User: The target is an HNH endonuclease family protein from Campylobacter coli: MKNTVFVFEDNIIFEINIFEKSNKEDFRYFLDENSNLTKSTKMIIVEAKQNIPSFENFLEVSRNFDSRKTKYILFLYAYVYDDFKQVIDSGSLEVEHILPKQWQNANFNEWDEQSHFEYLENIGNKILLPKKSNIKCIDNFFAKKQIEYSNSNNANLKEVLDLSKRTKNIWTKEDIDNRAQAIYSKMVEFLQG

The starting binder is a nanobody: QVQLQESGGGLVQAGGSLRLSCAAAGRTSNIANMGWFRQAPGKEREFVGTMDWIDGDTYYADSVKGRFIISRDNAKNTVYLQMNSLKPEDTAVYYCAATVVDRDELTADQYWGQGTQVTVSS

Here is the predicted structure of the unmutated complex.
């Protein structure tokens, strides 16, 4: 059994047991605060519901997550997005920046130095992608990334396949904002049951 | 291969208007977007605006919103840039650009025109 730790703020650690089966009822989670709390599934869920950050606070905190925390959030969201239909092997996944770090030569929409800085590390600009596909994407423009997102190695990542199939071939500020909102909203929904 | 040919550049006084055209030729069936970039002397090339070729949605740089309008003629594979309320800061070489995506061949490529000069005098 693999334990996945989820963090909404730096001082709160969520411990989630992910079963090998991709079934929502088999997916349990525990919140382990660094304080004098008695650990139980029901008590941890009640505290998570009581400590849900605002969307604005979530955005602020998540842009500063290290790679490990970012992967944990995106991993849970990958399951929630596809309603736990497929088992996802976390061992080979990397964080993909959809708007890339090197952007100027592939800028087919409204990015400038200021807006690129504001959006690059937004959680809505990040998705889990197999290491091989992440390396092939590197800093390519979105339409070129969509070709790699369609690779059969990504078959168990419904989010990636859906990005590959969309007809809109640019990645915009609105896309990032909508994805960040979706990640937050689905995570809150999952915690509330 | 896709070839892009811009036209319509020239000299115009501040406050004036100018319309650029860009015709695409060659293997144009898989054009995904067409749009415009510009490069002023000593500056990096910057995005001006683009049109998604599937649904016609347009996207603009903040510096041109409300003044520049992108439109198209699907039958001619031509994108237009209507530039209104021109300022000296709009002086640049304007480039047409297109993204071509072929999902059967698993390719995505960007094509550029040779550029057309726009000069806005005070």

Where do they meet?

Expert: The site is mostly loops, including the target's Phe108, Phe141 and Lys168 to Thr172, along with helical residues such as Ala143 and Ile147. The binder's CDR1 meets target Asn169, CDR2 lies against Ile170, CDR3 reaches Phe141 and Ile147, and the framework covers Phe108. Numbering is sequential along each chain, not an antibody scheme. All structures and binding changes here are computed, not measured.

User: In what direction, if any, would Y59F with R103S move binding?

Expert: Sharply downward, by prediction. The binder's Tyr59, in CDR2, rests on target Lys168, Ile170 and Thr172, while its Arg103, in CDR3, hydrogen-bonds to the backbone of target Ser164 and Arg166. The variant has no reliable pose, and neither substitution can be blamed alone.

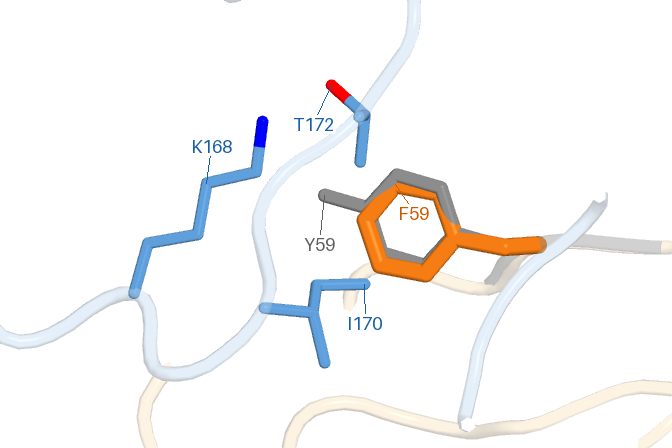
Y59F, overlaid on the earlier pose, with the old side chain gray, the new one orange, and target Lys168, Ile170 and Thr172 blue. Each close-up shows one of several predicted models, with close polar atoms joined by dashes; the description keeps to bonds found in a majority of the models.

User: Is the D52Y variant a weaker or stronger partner?

Expert: Weaker, the prediction suggests. Asp52 in CDR2 only grazes target Thr167, Lys168 and Asn169. A tyrosine ring may be too bulky there, though no dependable pose shows it.

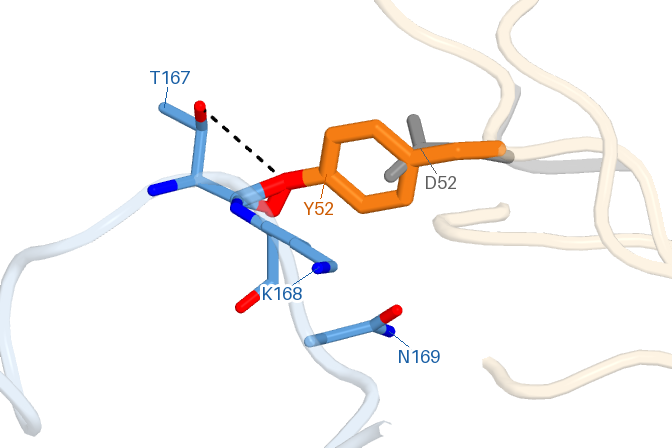
D52Y beside target Thr167, Lys168 and Asn169.

User: Claim: R103E improves on the best design so far. Agree or disagree?

Expert: Disagree; it is predicted to bind far worse, with no settled pose. Glutamate reverses the charge and cannot donate arginine's hydrogen bonds to the target backbone, which probably removes an anchor.

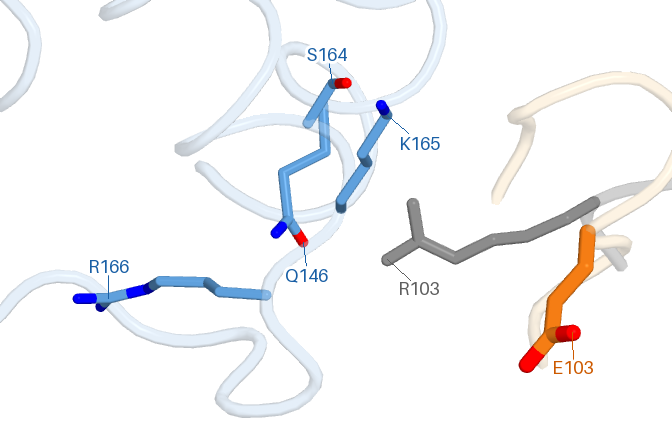
R103E, overlaid on the earlier pose, with target Gln146, Ser164, Lys165 and Arg166.

User: Which way would A32S with R103K move binding?

Expert: Downward, as modelled. Ala32 in CDR1 touches target Asn169 and bonds to it through its own backbone. Lysine keeps the charge at binder position 103, so charge alone may not suffice, but the pose is uncertain and the serine could be responsible.

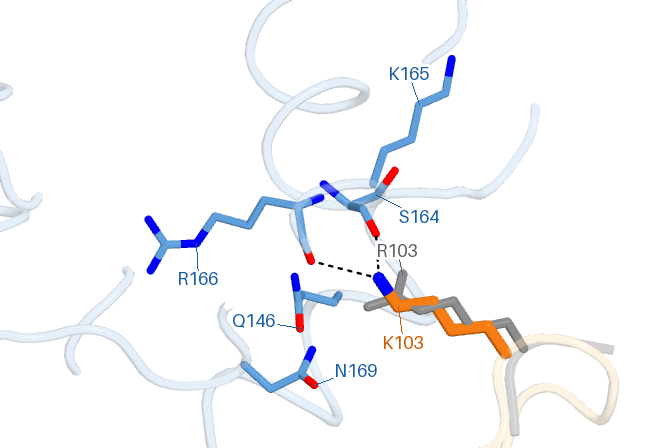
R103K with target Gln146, Ser164, Lys165, Arg166 and Asn169.

User: Does N33E make a weaker or stronger partner?

Expert: A much weaker one, by prediction. Asn33 in CDR1 hydrogen-bonds to target Asn169. The variant cannot be placed with confidence; perhaps this spot tolerates a longer, charged side chain poorly.

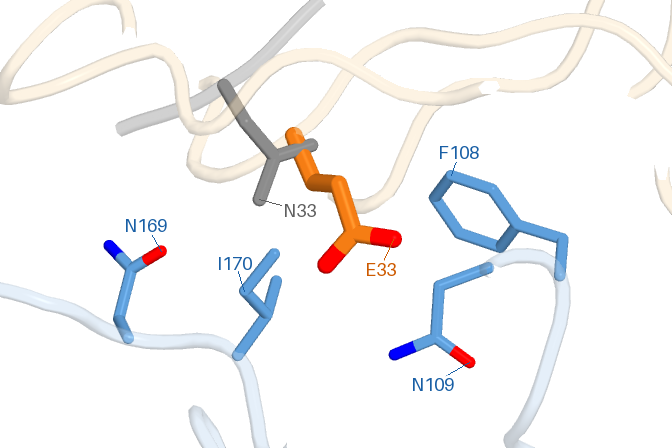
N33E with target Phe108, Asn109, Asn169 and Ile170.

User: Claim: N33V with T99V makes a better binder. Agree?

Expert: Agree, it is predicted to bind better, and both substitutions carry forward. The binder's Val33 trades the bond to target Asn169 for packing on Ile170. In CDR3, Thr99 only brushes target Phe141 and Ala143, whereas Val99 sits against Phe108 and Phe141, suggesting that this patch prefers nonpolar partners. The binder's Thr50 and Ala97 also engage target Phe108, although its Tyr59 and Leu106 lose some packing.

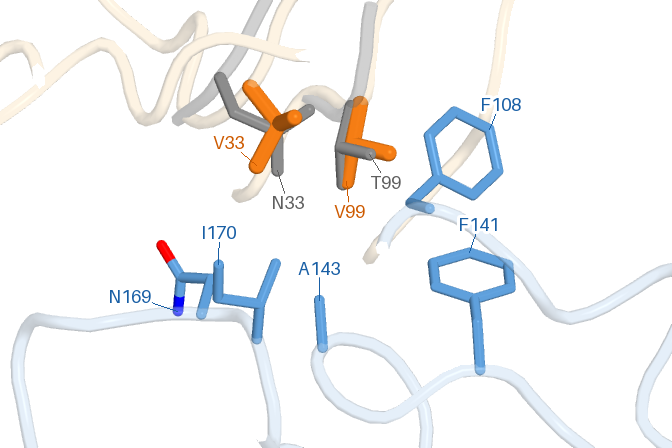
T99V and N33V with target Phe108, Phe141, Ala143, Asn169 and Ile170.

User: In what direction would D55I move binding?

Expert: Upward, by prediction, so it is kept. Asp55 in CDR2 hardly reaches target Lys168, while isoleucine lies against it. Lysine's long hydrocarbon stem probably offers a useful nonpolar surface despite its charged tip.

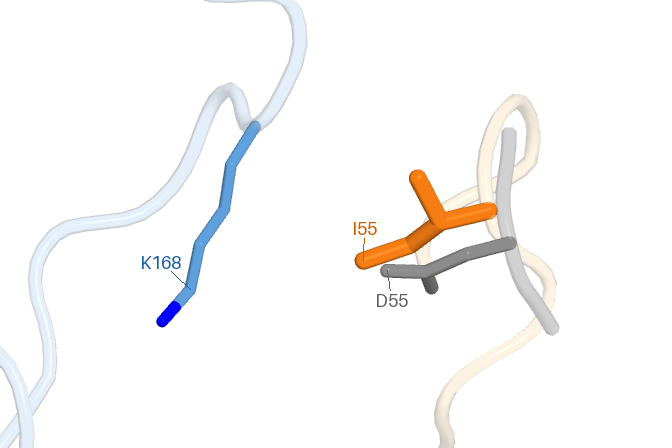
D55I beside target Lys168.

User: Is the variant with V101T and T107Q weaker or stronger?

Expert: Weaker, as computed. Both CDR3 positions only skim the target around Ala143 and Ile147, before and after, and the binder's Arg103 even gains a hydrogen bond to target Asn169. The contacts do not explain the decline.

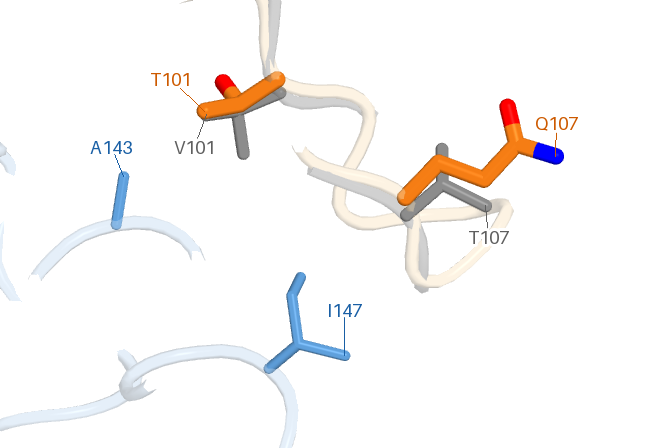
V101T and T107Q with target Ala143 and Ile147.

User: Claim: A32S with L106G beats the best design so far. Agree?

Expert: Disagree; predicted binding is worse. The binder's Ser32 touches target Asn169 as alanine does, and its position 106 stays in faint contact with target Ile147. Glycine might loosen CDR3, but the contacts reveal little.

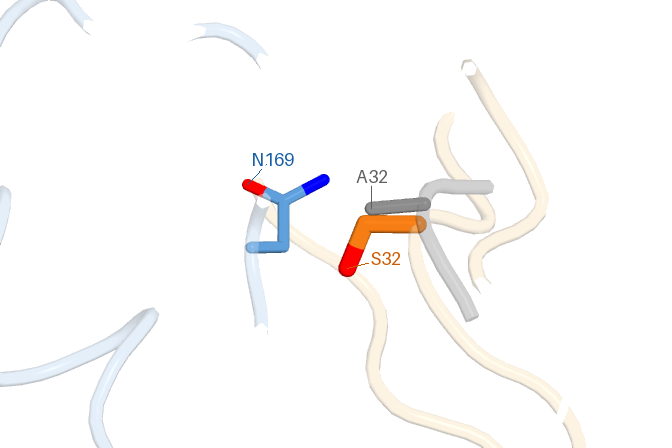
A32S beside target Asn169.

User: Where would V33N with V99T take binding?

Expert: Far downward, by prediction. Restoring the starting residues recovers the bond from binder position 33 to target Asn169, but loses its packing on Ile170. The bond from the binder's Thr50 to the backbone of target Phe108 also goes. This supports the nonpolar pair without separating their contributions.

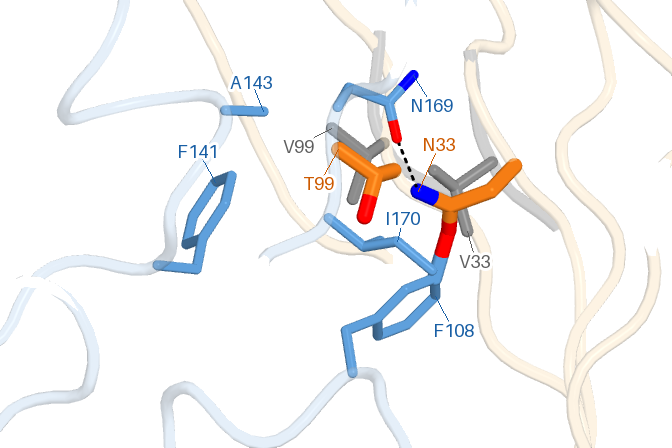
V99T and V33N with target Phe108, Phe141, Ala143, Asn169 and Ile170.

User: Do I54L and D102G give a weaker or stronger partner?

Expert: Much weaker, as modelled, with no trustworthy pose. Ile54 in CDR2 scarcely meets target Asn169, and Asp102 in CDR3 scarcely meets target Ile147. Such light contacts cannot account for the loss; altered loop shape might.

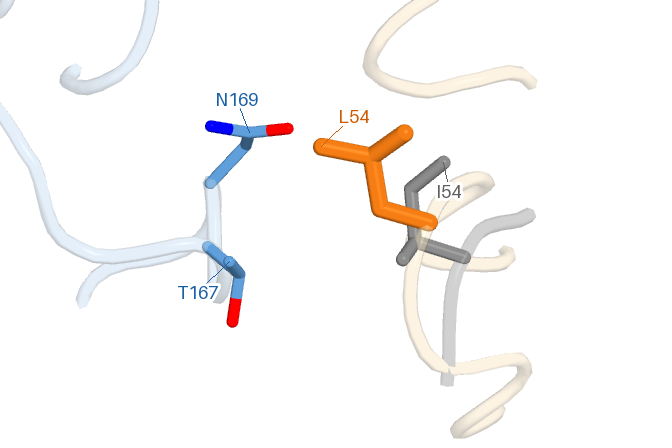
I54L with target Thr167 and Asn169.

User: Claim: the D52N variant binds better. Agree or disagree?

Expert: Disagree; it is expected to bind far worse, and no clear pose emerges. The binder's Asp52 only lightly touches target Thr167, Lys168 and Asn169. Since asparagine is about the same size, the carboxylate itself seems important, which also fits D52Y.

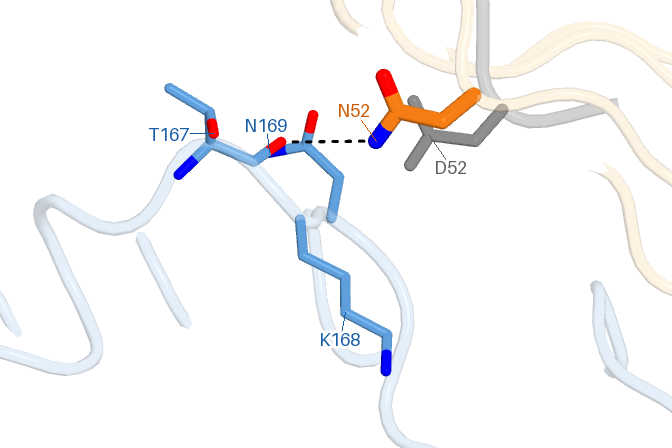
D52N with target Thr167, Lys168 and Asn169.

User: Which way would Y59H with V101I move binding?

Expert: Steeply downward, by prediction. The binder's His59 still rests on target Ile170 and Thr172, and its Ile101 gains packing on Ala143 and Asn169. However, framework Phe47 loses target Phe108, which may outweigh that gain.

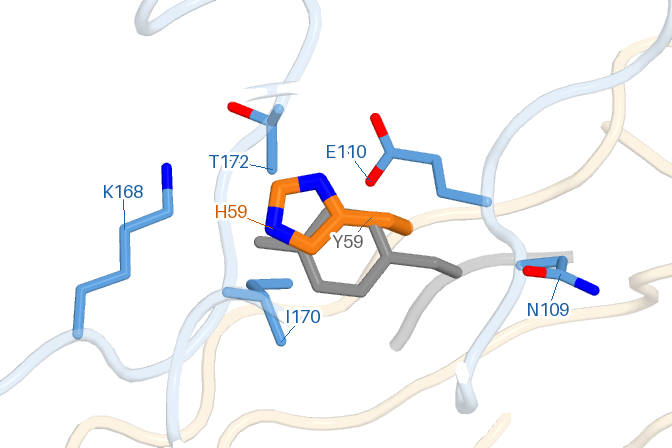
Y59H with target Asn109, Glu110, Lys168, Ile170 and Thr172.

User: Is the variant with T50I and R103Y weaker or stronger?

Expert: Far weaker, as computed, and it has no convincing pose. The binder's Thr50 and Arg103 hydrogen-bond to the target backbone at Phe108 and Ser164, respectively. Isoleucine lacks the hydroxyl and tyrosine lacks arginine's flexible reach, so either could be at fault.

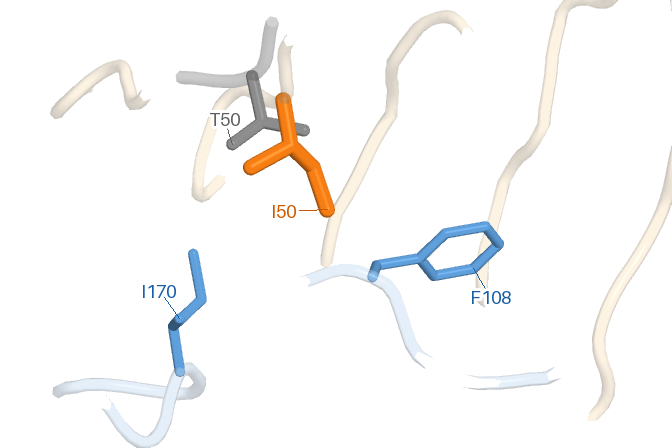
T50I with target Phe108 and Ile170.

User: Claim: I54S with V99I improves on the best design so far. Agree?

Expert: Agree, predicted binding is far better, and both are kept. Where the binder's Ile54 makes only glancing contact, Ser54 fits against target Thr167 and hydrogen-bonds to Asn169. The binder's Asp52 and Ala32 backbone gain bonds to that same asparagine. Its Ile99 stays on target Phe108 and Phe141 with a larger side chain. The polar network, fuller packing or both could explain the gain.

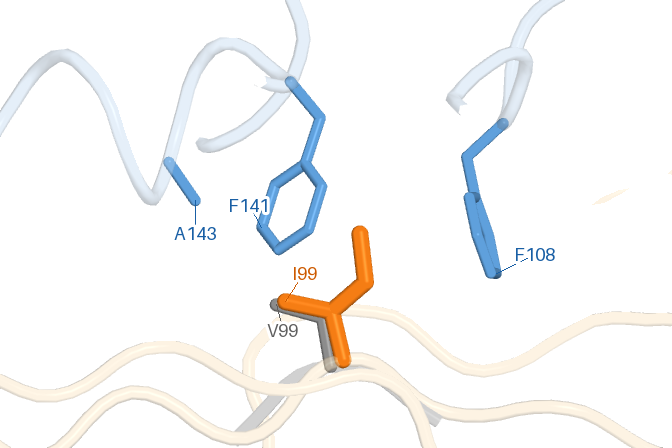
V99I with target Phe108, Phe141 and Ala143.

User: In what direction would S54G with T107N move binding?

Expert: Downward, as modelled. The binder's Gly54 gives up serine's bond to target Asn169 and its packing on Thr167, while binder position 107 remains marginal. The missing hydroxyl is a plausible cause, though other contacts shift too, including a lost bond from the binder's Arg103 to target Gln146.

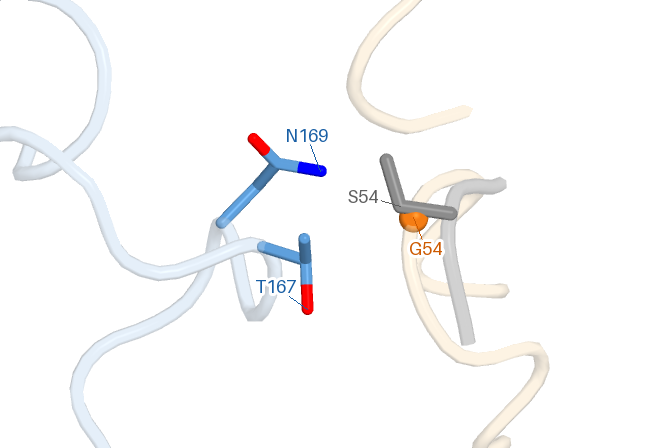
S54G with target Thr167 and Asn169.

User: Is the L106D variant a weaker or stronger partner?

Expert: Apparently neither; the prediction is about level, so leucine stays. Either side chain lies against target Ile147, while the binder's Arg103 exchanges its bond to target Gln146 for packing. Binder position 106 seems not to require a nonpolar residue.

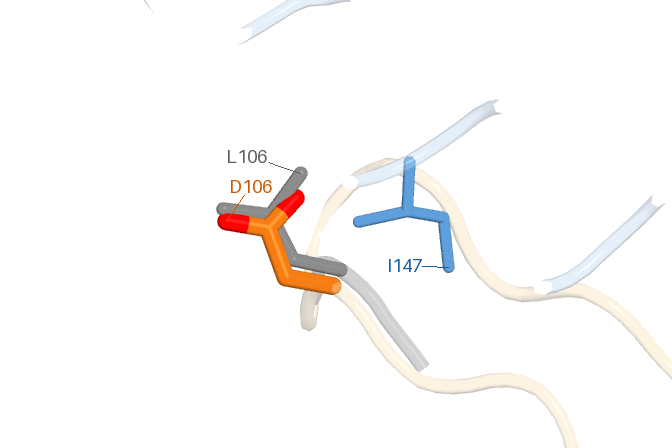
L106D beside target Ile147.

User: Claim: Y59G with L106W makes a better binder. Agree or disagree?

Expert: Disagree; it is predicted to bind far worse. The binder's Tyr59 covers target Ile170 and Thr172, whereas glycine holds no lasting contact. Its Trp106 keeps target Ile147 and adds Asn151, so the lost tyrosine ring is the likelier cause, though it is not isolated.

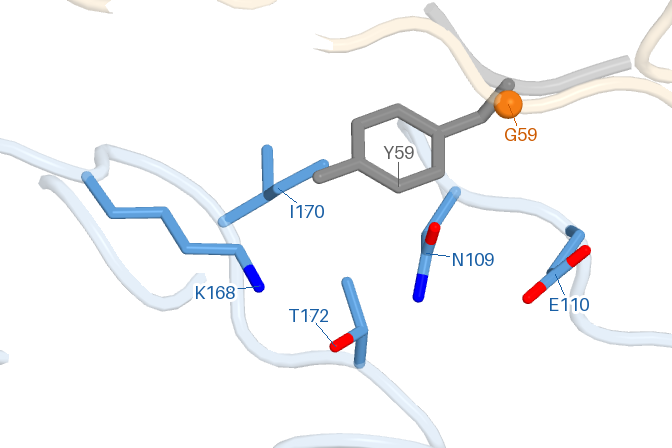
Y59G with target Asn109, Glu110, Lys168, Ile170 and Thr172.

User: Which design is best overall?

Expert: The one carrying N33V, I54S, D55I and T99I, predicted to bind far better than the start and with a confidently modelled interface: QVQLQESGGGLVQAGGSLRLSCAAAGRTSNIAVMGWFRQAPGKEREFVGTMDWSIGDTYYADSVKGRFIISRDNAKNTVYLQMNSLKPEDTAVYYCAAIVVDRDELTADQYWGQGTQVTVSS

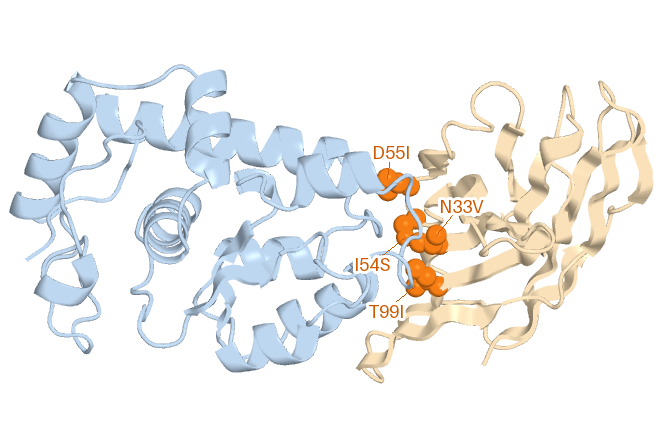
The whole final complex, with the target pale blue, the binder pale orange, and side chains that differ from the start as orange spheres.

User: What does this target want from a binder?

Expert: The predictions favor nonpolar cover over the target's Phe108, Phe141 and Ile170. The binder supplies it with branched Val33 and Ile99 and aromatic Phe37, Phe47 and Tyr59, while its Ile55 lies along target Lys168.

They also favor precise hydrogen bonding. The binder's Asp52, small polar Ser54 and Ala32 backbone converge on target Asn169, and its Thr50 and Arg103 hold the target backbone at Phe108 and Ser164.

The clearest things to avoid in the binder are glutamate at 33 or 103 and replacing Asp52, even with asparagine. Paired substitutions also argue, less directly, against changing Tyr59 or Thr50 and against introducing glycine into the binding loops. Binder position 106 accepts aspartate, but with no predicted gain.